Shaping a nanobody against a cyanobacterial carrier domain

The starting design is a nanobody that rests its three CDR loops and some framework against helices and loops of a carrier domain-containing protein from Cyanophyceae. Every structure and binding outcome here is computed, not measured.

Target: MDNFTIKEIESWLVSQLAEYLKVNSGEIEVSEPFARYIMDSSVAVSLTEKLGKWLGVELEPTLFWEYPTIAQVAQYLESFDCNLEDFAF

Starting nanobody: QVQLVESGGGLVQAGGSLRLSCAVSGRTSRLIAMGWFRQAPGKEREFVAGIRLSGGTTYVADSAKGRFTISRDNAKNSVYLQMDSLKPEDTALYYCAATSRISDYIPTGPSYYSYWGQGTQVTVSS

The two are predicted to dock like this:
Amino acid sequence: MDNFTIKEIESWLVSQLAEYLKVNSGEIEVSEPFARYIMDSSVAVSLTEKLGKWLGVELEPTLFWEYPTIAQVAQYLESFDCNLEDFAF
Amino acid sequence: QVQLVESGGGLVQAGGSLRLSCAVSGRTSRLIAMGWFRQAPGKEREFVAGIRLSGGTTYVADSAKGRFTISRDNAKNSVYLQMDSLKPEDTALYYCAATSRISDYIPTGPSYYSYWGQGTQVTVSS
């Protein structure tokens, strides 16, 4: 498995959130809190599940409350991508 | 899918040592942490020790602290539990477990682990 970079995770999240909100990706800022974009809990849980499947990991449903911006989420998750280099497949 | 195979269990006298091995195979999920659990007859599975696969941070339950050491060998895709100063109360079926769950801490609850081995018996005689 290839490691995901912060920019790849950010771009994925920007795309998903822009699709949900029906806006252009340029209107999504990675440094803005998710609360600015009026995201309900069912969408947050769904996005967490999609992100986990894309990355091949299991994510806590509270992820976006603990890391309330796209940049913070991407930085947090990227720190775990380096962990996967320790196993040879 | 991820498969875990334990080995190294057996019968040992109190004060003795054993080394358990857990061989990891499969390629369908990213593994974040691995751990050892044990279950004595009539008791719930309890956490023994865990290791984050990146960085090698470890955590050992109070009942085993100072006596058990968890480690990994990336070249062999294996995790080990070195058990020293064994006591009769360490007698249990020992399970290797793995998780793809992202967390700041090594989980100690068995529900956080999605992948389990079949278990290897450790019996410590007095």

Numbering is sequential along each chain, not by antibody convention. In CDR3, Ser100 and Ile102 pair backbones with target Glu58, while Arg101 forms salt bridges with target Glu58 and Glu60. Binder Ile32 and Arg52 lie against target Phe80, and binder Val24, Leu53 and Asn77 against target Phe87. Each candidate edits the template, the best design so far.

What happens with histidine in place of Arg27, isoleucine in place of Ser29 and arginine in place of Ser103? The originals graze target Met1 and Phe89, Gly56, and Tyr76 and Phe80, respectively.

Result: Predicted binding is far weaker. No reliable pose emerges, and no single edit can be blamed.

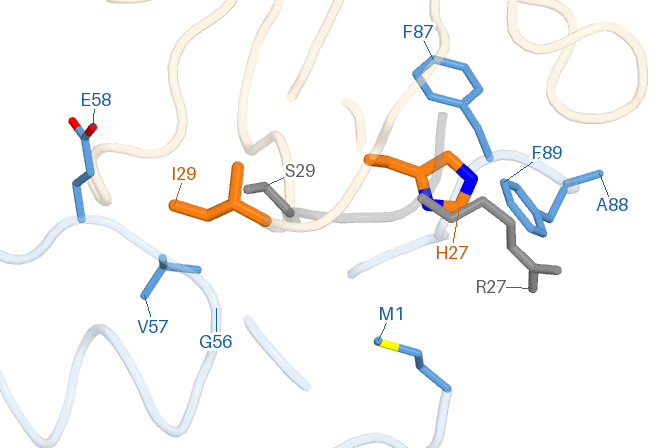
Histidine at 27 and isoleucine at 29 (old side chains gray, new orange), with target Met1, Gly56 and Phe89 (blue). Only one of the repeated predictions is pictured each time, with dashes for its possible hydrogen bonds; the description keeps to bonds found in a majority of the models.

How does histidine fare in place of Asp104, which hydrogen-bonds from CDR3 to target Tyr67 and Tyr76?

Result: Predicted binding weakens. The pose is uncertain, but in this template histidine may fail to make up for aspartate's hydrogen bonds.

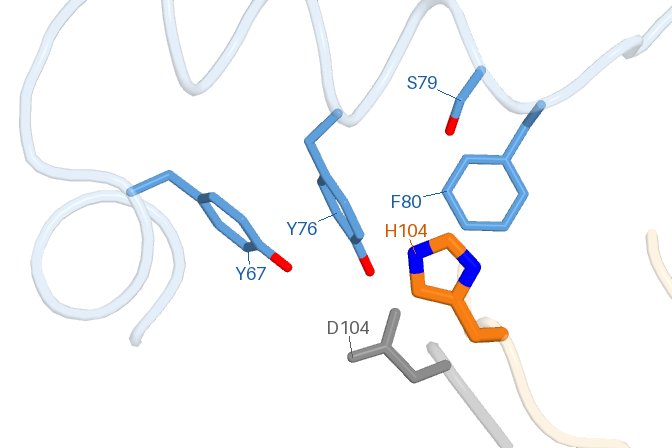
Histidine in place of Asp104, with target Tyr67 and Tyr76.

What about asparagine in place of Ser103, which only brushes target Tyr76 and Phe80?

Result: Weaker binding is predicted, with no dependable pose to explain it.

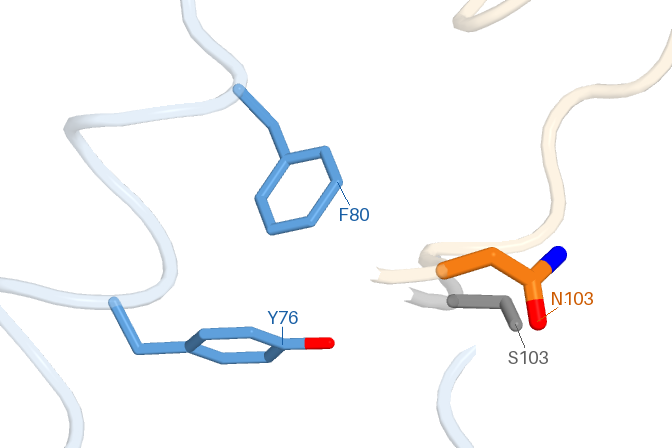
Asparagine in place of Ser103, with target Tyr76 and Phe80.

What does serine do in place of Gly55, a CDR2 residue without lasting target contact?

Result: Predicted binding is about the same, so the template stands. Serine also stays off the target, and packing shifts elsewhere seem to balance.

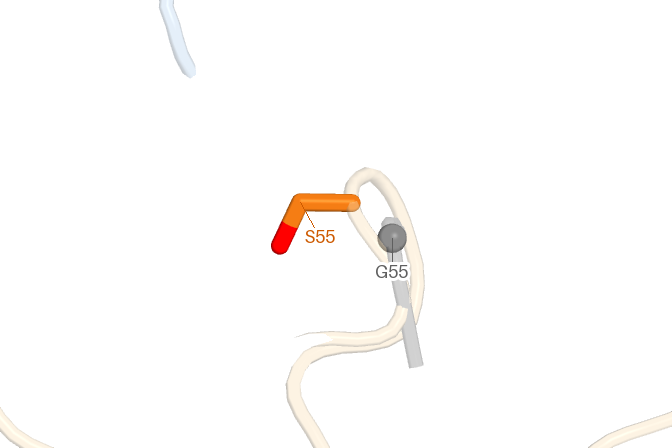
Serine in place of Gly55, with no target residue nearby.

What follows from tyrosine in place of Ser29, leucine in place of Arg52 and tryptophan in place of Ile102? Ser29 skims target Gly56, Arg52 leans on target Phe80, and Ile102 nestles among target Val57, Leu59, Tyr76, Leu77 and Phe80.

Result: This candidate is predicted to bind more weakly. Tryptophan may overfill that hydrophobic pocket, though the pose is unresolved and the other edits could contribute.

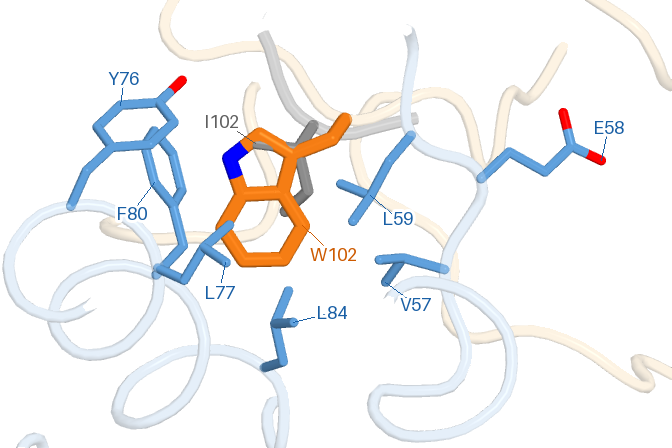
Tryptophan in place of Ile102, with target Val57, Tyr76 and Phe80.

What of leucine in place of Gly26, tyrosine in place of Arg30 and asparagine in place of Ser100? Gly26 grazes target Phe89, and Ser100 pairs with target Glu58. Arg30, in CDR1, lies against target Met1, Phe4, Val57 and Leu84 and hydrogen-bonds to the target backbone at Asp2, Leu55 and Gly56.

Result: Predicted binding is weaker, and the pose is unsettled. Losing arginine's long reach and hydrogen-bond donors is a plausible cause.

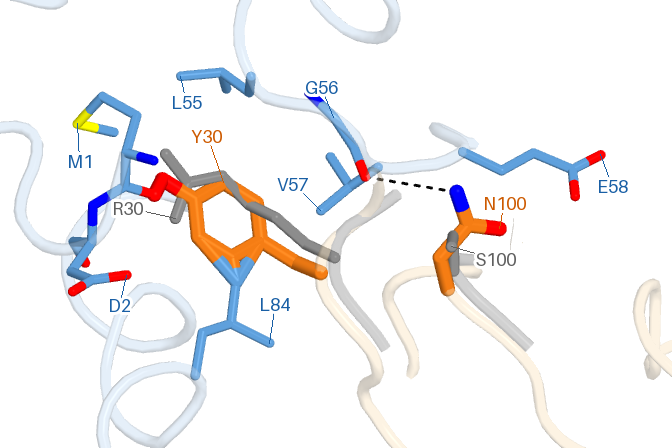
Tyrosine at 30 and asparagine at 100, with target Asp2, Leu55 and Glu58.

How does CDR3 respond to glutamate in place of Ser100, serine in place of Ile102 and tyrosine in place of Ser103? This stretch runs along target Glu58 and across the pocket.

Result: Predicted binding falls sharply. There is no trustworthy pose, but serine probably leaves the pocket underfilled, and glutamate may repel target Glu58.

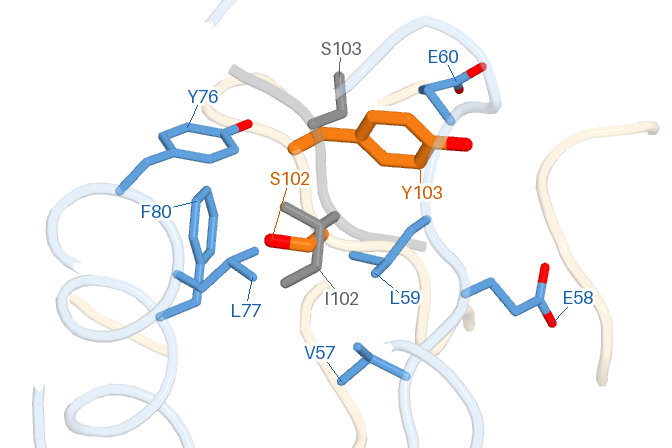
Serine at 102 and tyrosine at 103, laid onto the earlier pose, with target Leu59, Tyr76 and Phe80.

What does leucine in place of Ile102, the pocket's occupant, do by itself?

Result: Even this isomer weakens predicted binding and leaves the pose in doubt. The pocket may read shape as well as hydrophobicity, and isoleucine's branch near the backbone suits an extended strand.

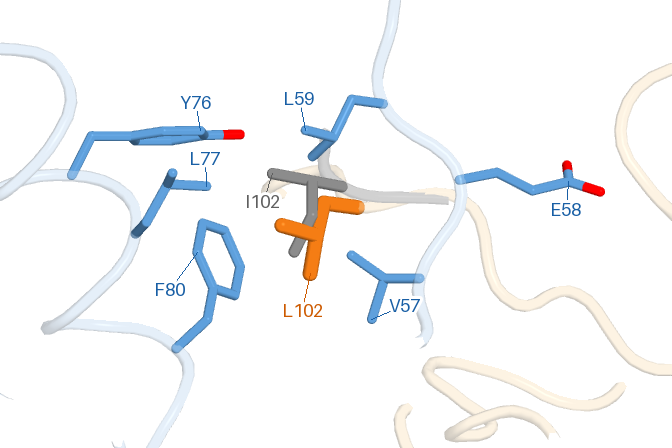
Leucine in place of Ile102, with target Val57, Leu59 and Leu77.

What comes of glycine in place of Ser114, which hydrogen-bonds from CDR3 to target Glu58?

Result: Predicted binding holds level, and the edit is not kept. The hydrogen bond disappears, suggesting it contributes little.

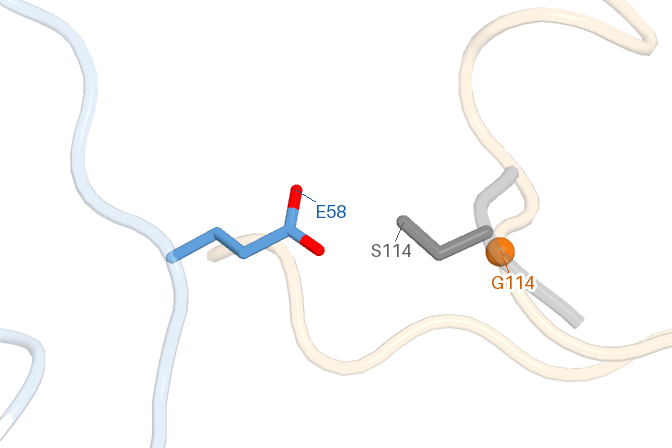
Glycine in place of Ser114, with target Glu58.

What if the only edit is asparagine in place of Ser100, a backbone partner of target Glu58?

Result: Predicted binding is stronger, and this becomes the template. Asn100 keeps the pairing and adds packing against target Val57. Binder Ile32 also reaches that valine and binder Ser54 meets target Phe80, while binder Ser114 loses its hydrogen bond. The closer packing likely helps, and the earlier loss with asparagine here probably comes from its companion edits.

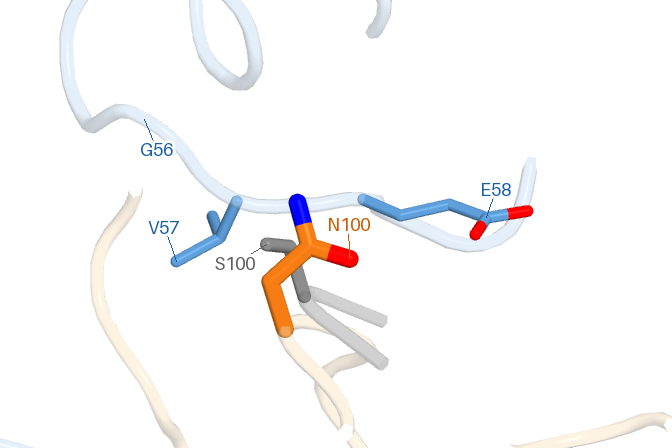
Asparagine in place of Ser100, with target Gly56, Val57 and Glu58.

What is the effect of aspartate in place of Ala33, a CDR1 residue with no regular target partner?

Result: Predicted binding strengthens, and Asp33 joins the template. It has no regular partner either, so contacts do not explain the gain.

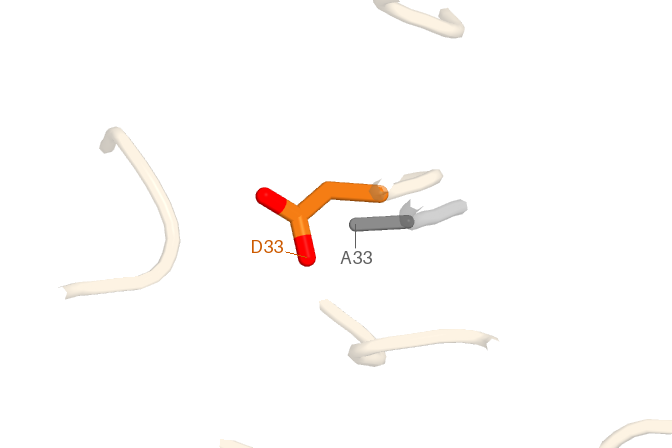
Aspartate in place of Ala33, with no target residue nearby.

And serine in place of Thr28, another CDR1 residue without persistent contact?

Result: Predicted binding is essentially unchanged, and threonine stays. Neither residue steadily engages the target, which may be why.

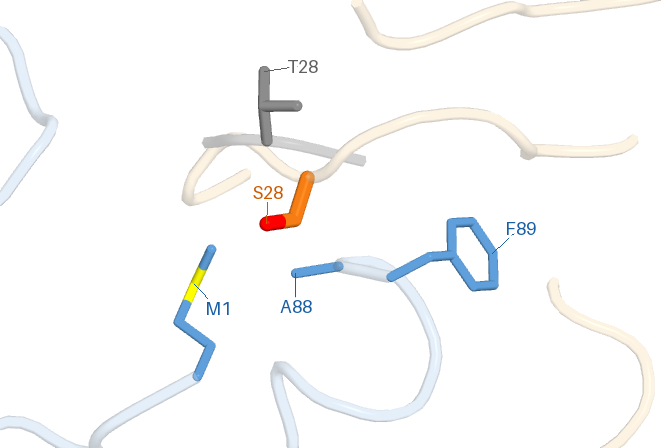
Serine in place of Thr28, the old binder laid onto the new pose, with target Met1, Ala88 and Phe89.

How does phenylalanine do in place of Ile102, amid the pocket's aliphatic and aromatic walls?

Result: Much weaker binding is predicted, without a credible pose. The rigid ring probably fits poorly in the space isoleucine occupies.

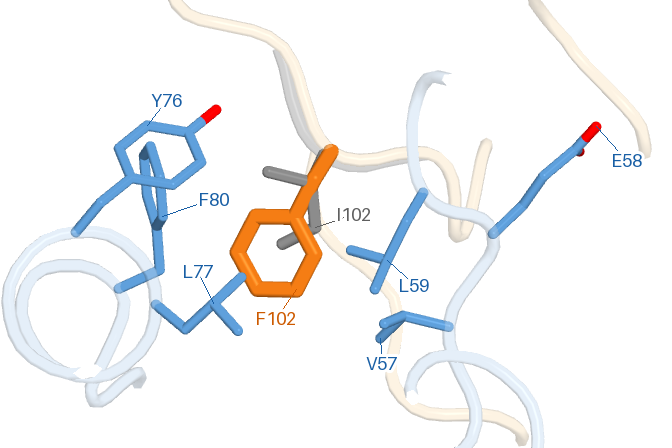
Phenylalanine in place of Ile102, with target Leu59, Tyr76 and Phe80.

What about glutamate in place of Arg27, which now rests on target Phe89?

Result: Predicted binding drops. That contact goes, and binder Arg30 loses its backbone bonds to target Asp2 and Gly56 and its packing against target Val57, although binder Asn100 gains a bond to that glycine. Reversing the charge beside an acidic target may unsettle CDR1.

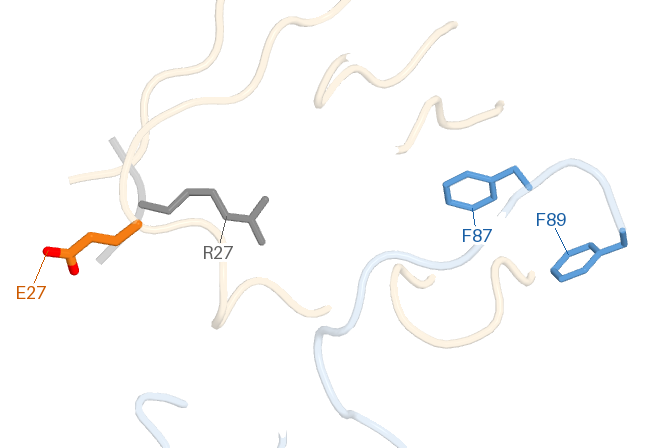
Glutamate in place of Arg27, with target Phe87 and Phe89.

What happens with aspartate in place of the binder's Gly56, serine in place of Asn100 and serine in place of Asp104? The glycine lies off the interface, Asn100 meets target Val57 and Glu58, and Asp104 bonds to target Tyr67 and Tyr76 near the like-charged target Glu66.

Result: Predicted binding is weaker. Asp56 finds no partner, Ser100 gives up the valine packing, and Ser104 has only a backbone hydrogen bond with target Tyr76. Binder Met34 and Ile102 also lose touch with target Phe87 and Leu77, respectively. Undoing the helpful asparagine probably explains part of the loss.

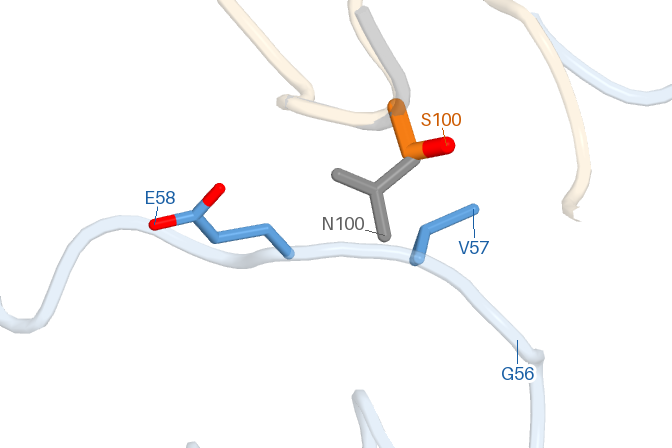
Serine in place of Asn100, with target Gly56, Val57 and Glu58.

What results from serine in place of Gly55, histidine in place of Asp104 and aspartate in place of Pro107? Of these, only Asp104 engages the target, at Tyr67 and Tyr76 beside Glu66.

Result: Stronger binding is predicted, and all three edits enter the template. His104 hydrogen-bonds to target Glu66 and Tyr67 and lies against both and target Tyr76, while Ser55 and Asp107 make no lasting contact. Binder Arg30 trades its backbone bonds to target Asp2 and Gly56 for a bond to target Asn3, and binder Asn100 picks up that glycine. Relieving charge repulsion may help, but histidine alone weakens predicted binding in the starting design, so any benefit seems to depend on its companions or the changed template.

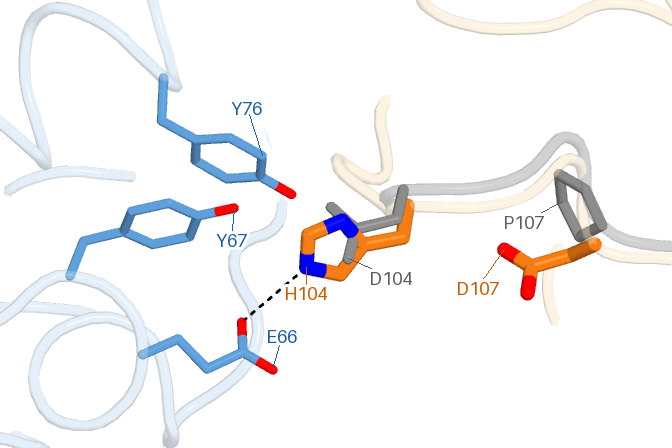
Histidine at 104 and aspartate at 107, with target Glu66, Tyr67 and Tyr76.

How does arginine fare in place of Ser54, which sits in CDR2 against target Phe80?

Result: Predicted binding weakens. Arg54 keeps that contact, forms a salt bridge with target Glu78 and bonds to the backbone of target Asp81, while binder Arg30 loses target Asn3. Ordering and desolvating a long charged side chain may cost more than these contacts repay.

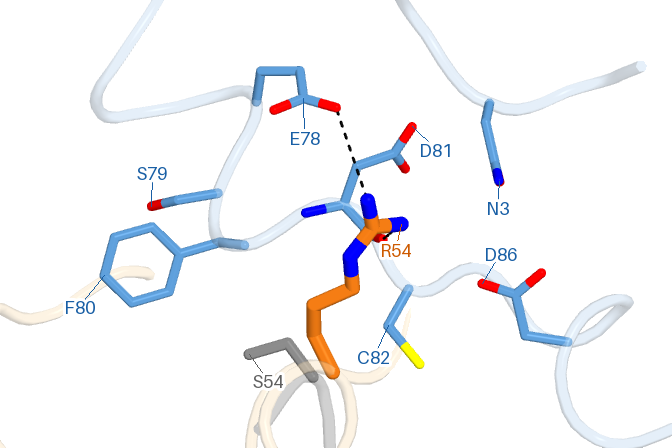
Arginine in place of Ser54, with target Glu78, Phe80 and Asp81.

The best design carries Asp33, Ser55, Asn100, His104 and Asp107. Its predicted binding is far stronger than the starting design's, and its interface is modelled with moderate confidence.

Final nanobody: QVQLVESGGGLVQAGGSLRLSCAVSGRTSRLIDMGWFRQAPGKEREFVAGIRLSSGTTYVADSAKGRFTISRDNAKNSVYLQMDSLKPEDTALYYCAATNRISHYIDTGPSYYSYWGQGTQVTVSS

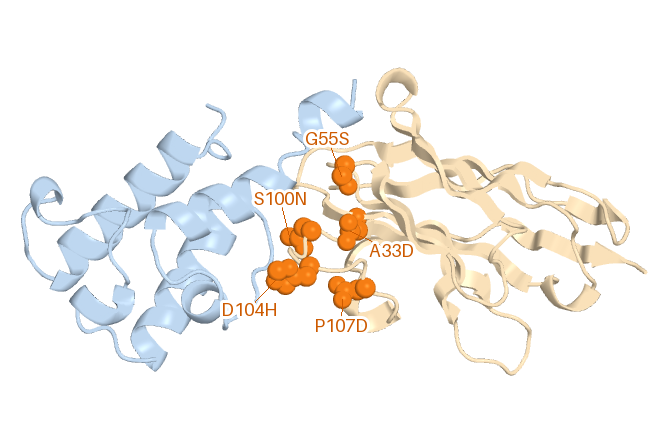
The final complex, target pale blue and binder pale orange, with side chains that differ from the start as orange spheres.

The predictions favor a CDR3 that pairs backbones with target Glu58, with asparagine at 100 against target Val57 and isoleucine at 102 in the hydrophobic pocket. Histidine at 104 suits target Glu66 and the neighboring tyrosines, though only in the final combination, and aspartate at 33 helps for reasons unseen. The modelled interface also rests on binder Arg30 near the target's N-terminus, binder Arg101 at target Glu58 and Glu60, and largely hydrophobic packing around target Phe80 and Phe87, though none of these is tested in isolation. The predictions argue against replacing Ile102, enlarging Ser103, and placing glutamate at 27 or arginine at 54.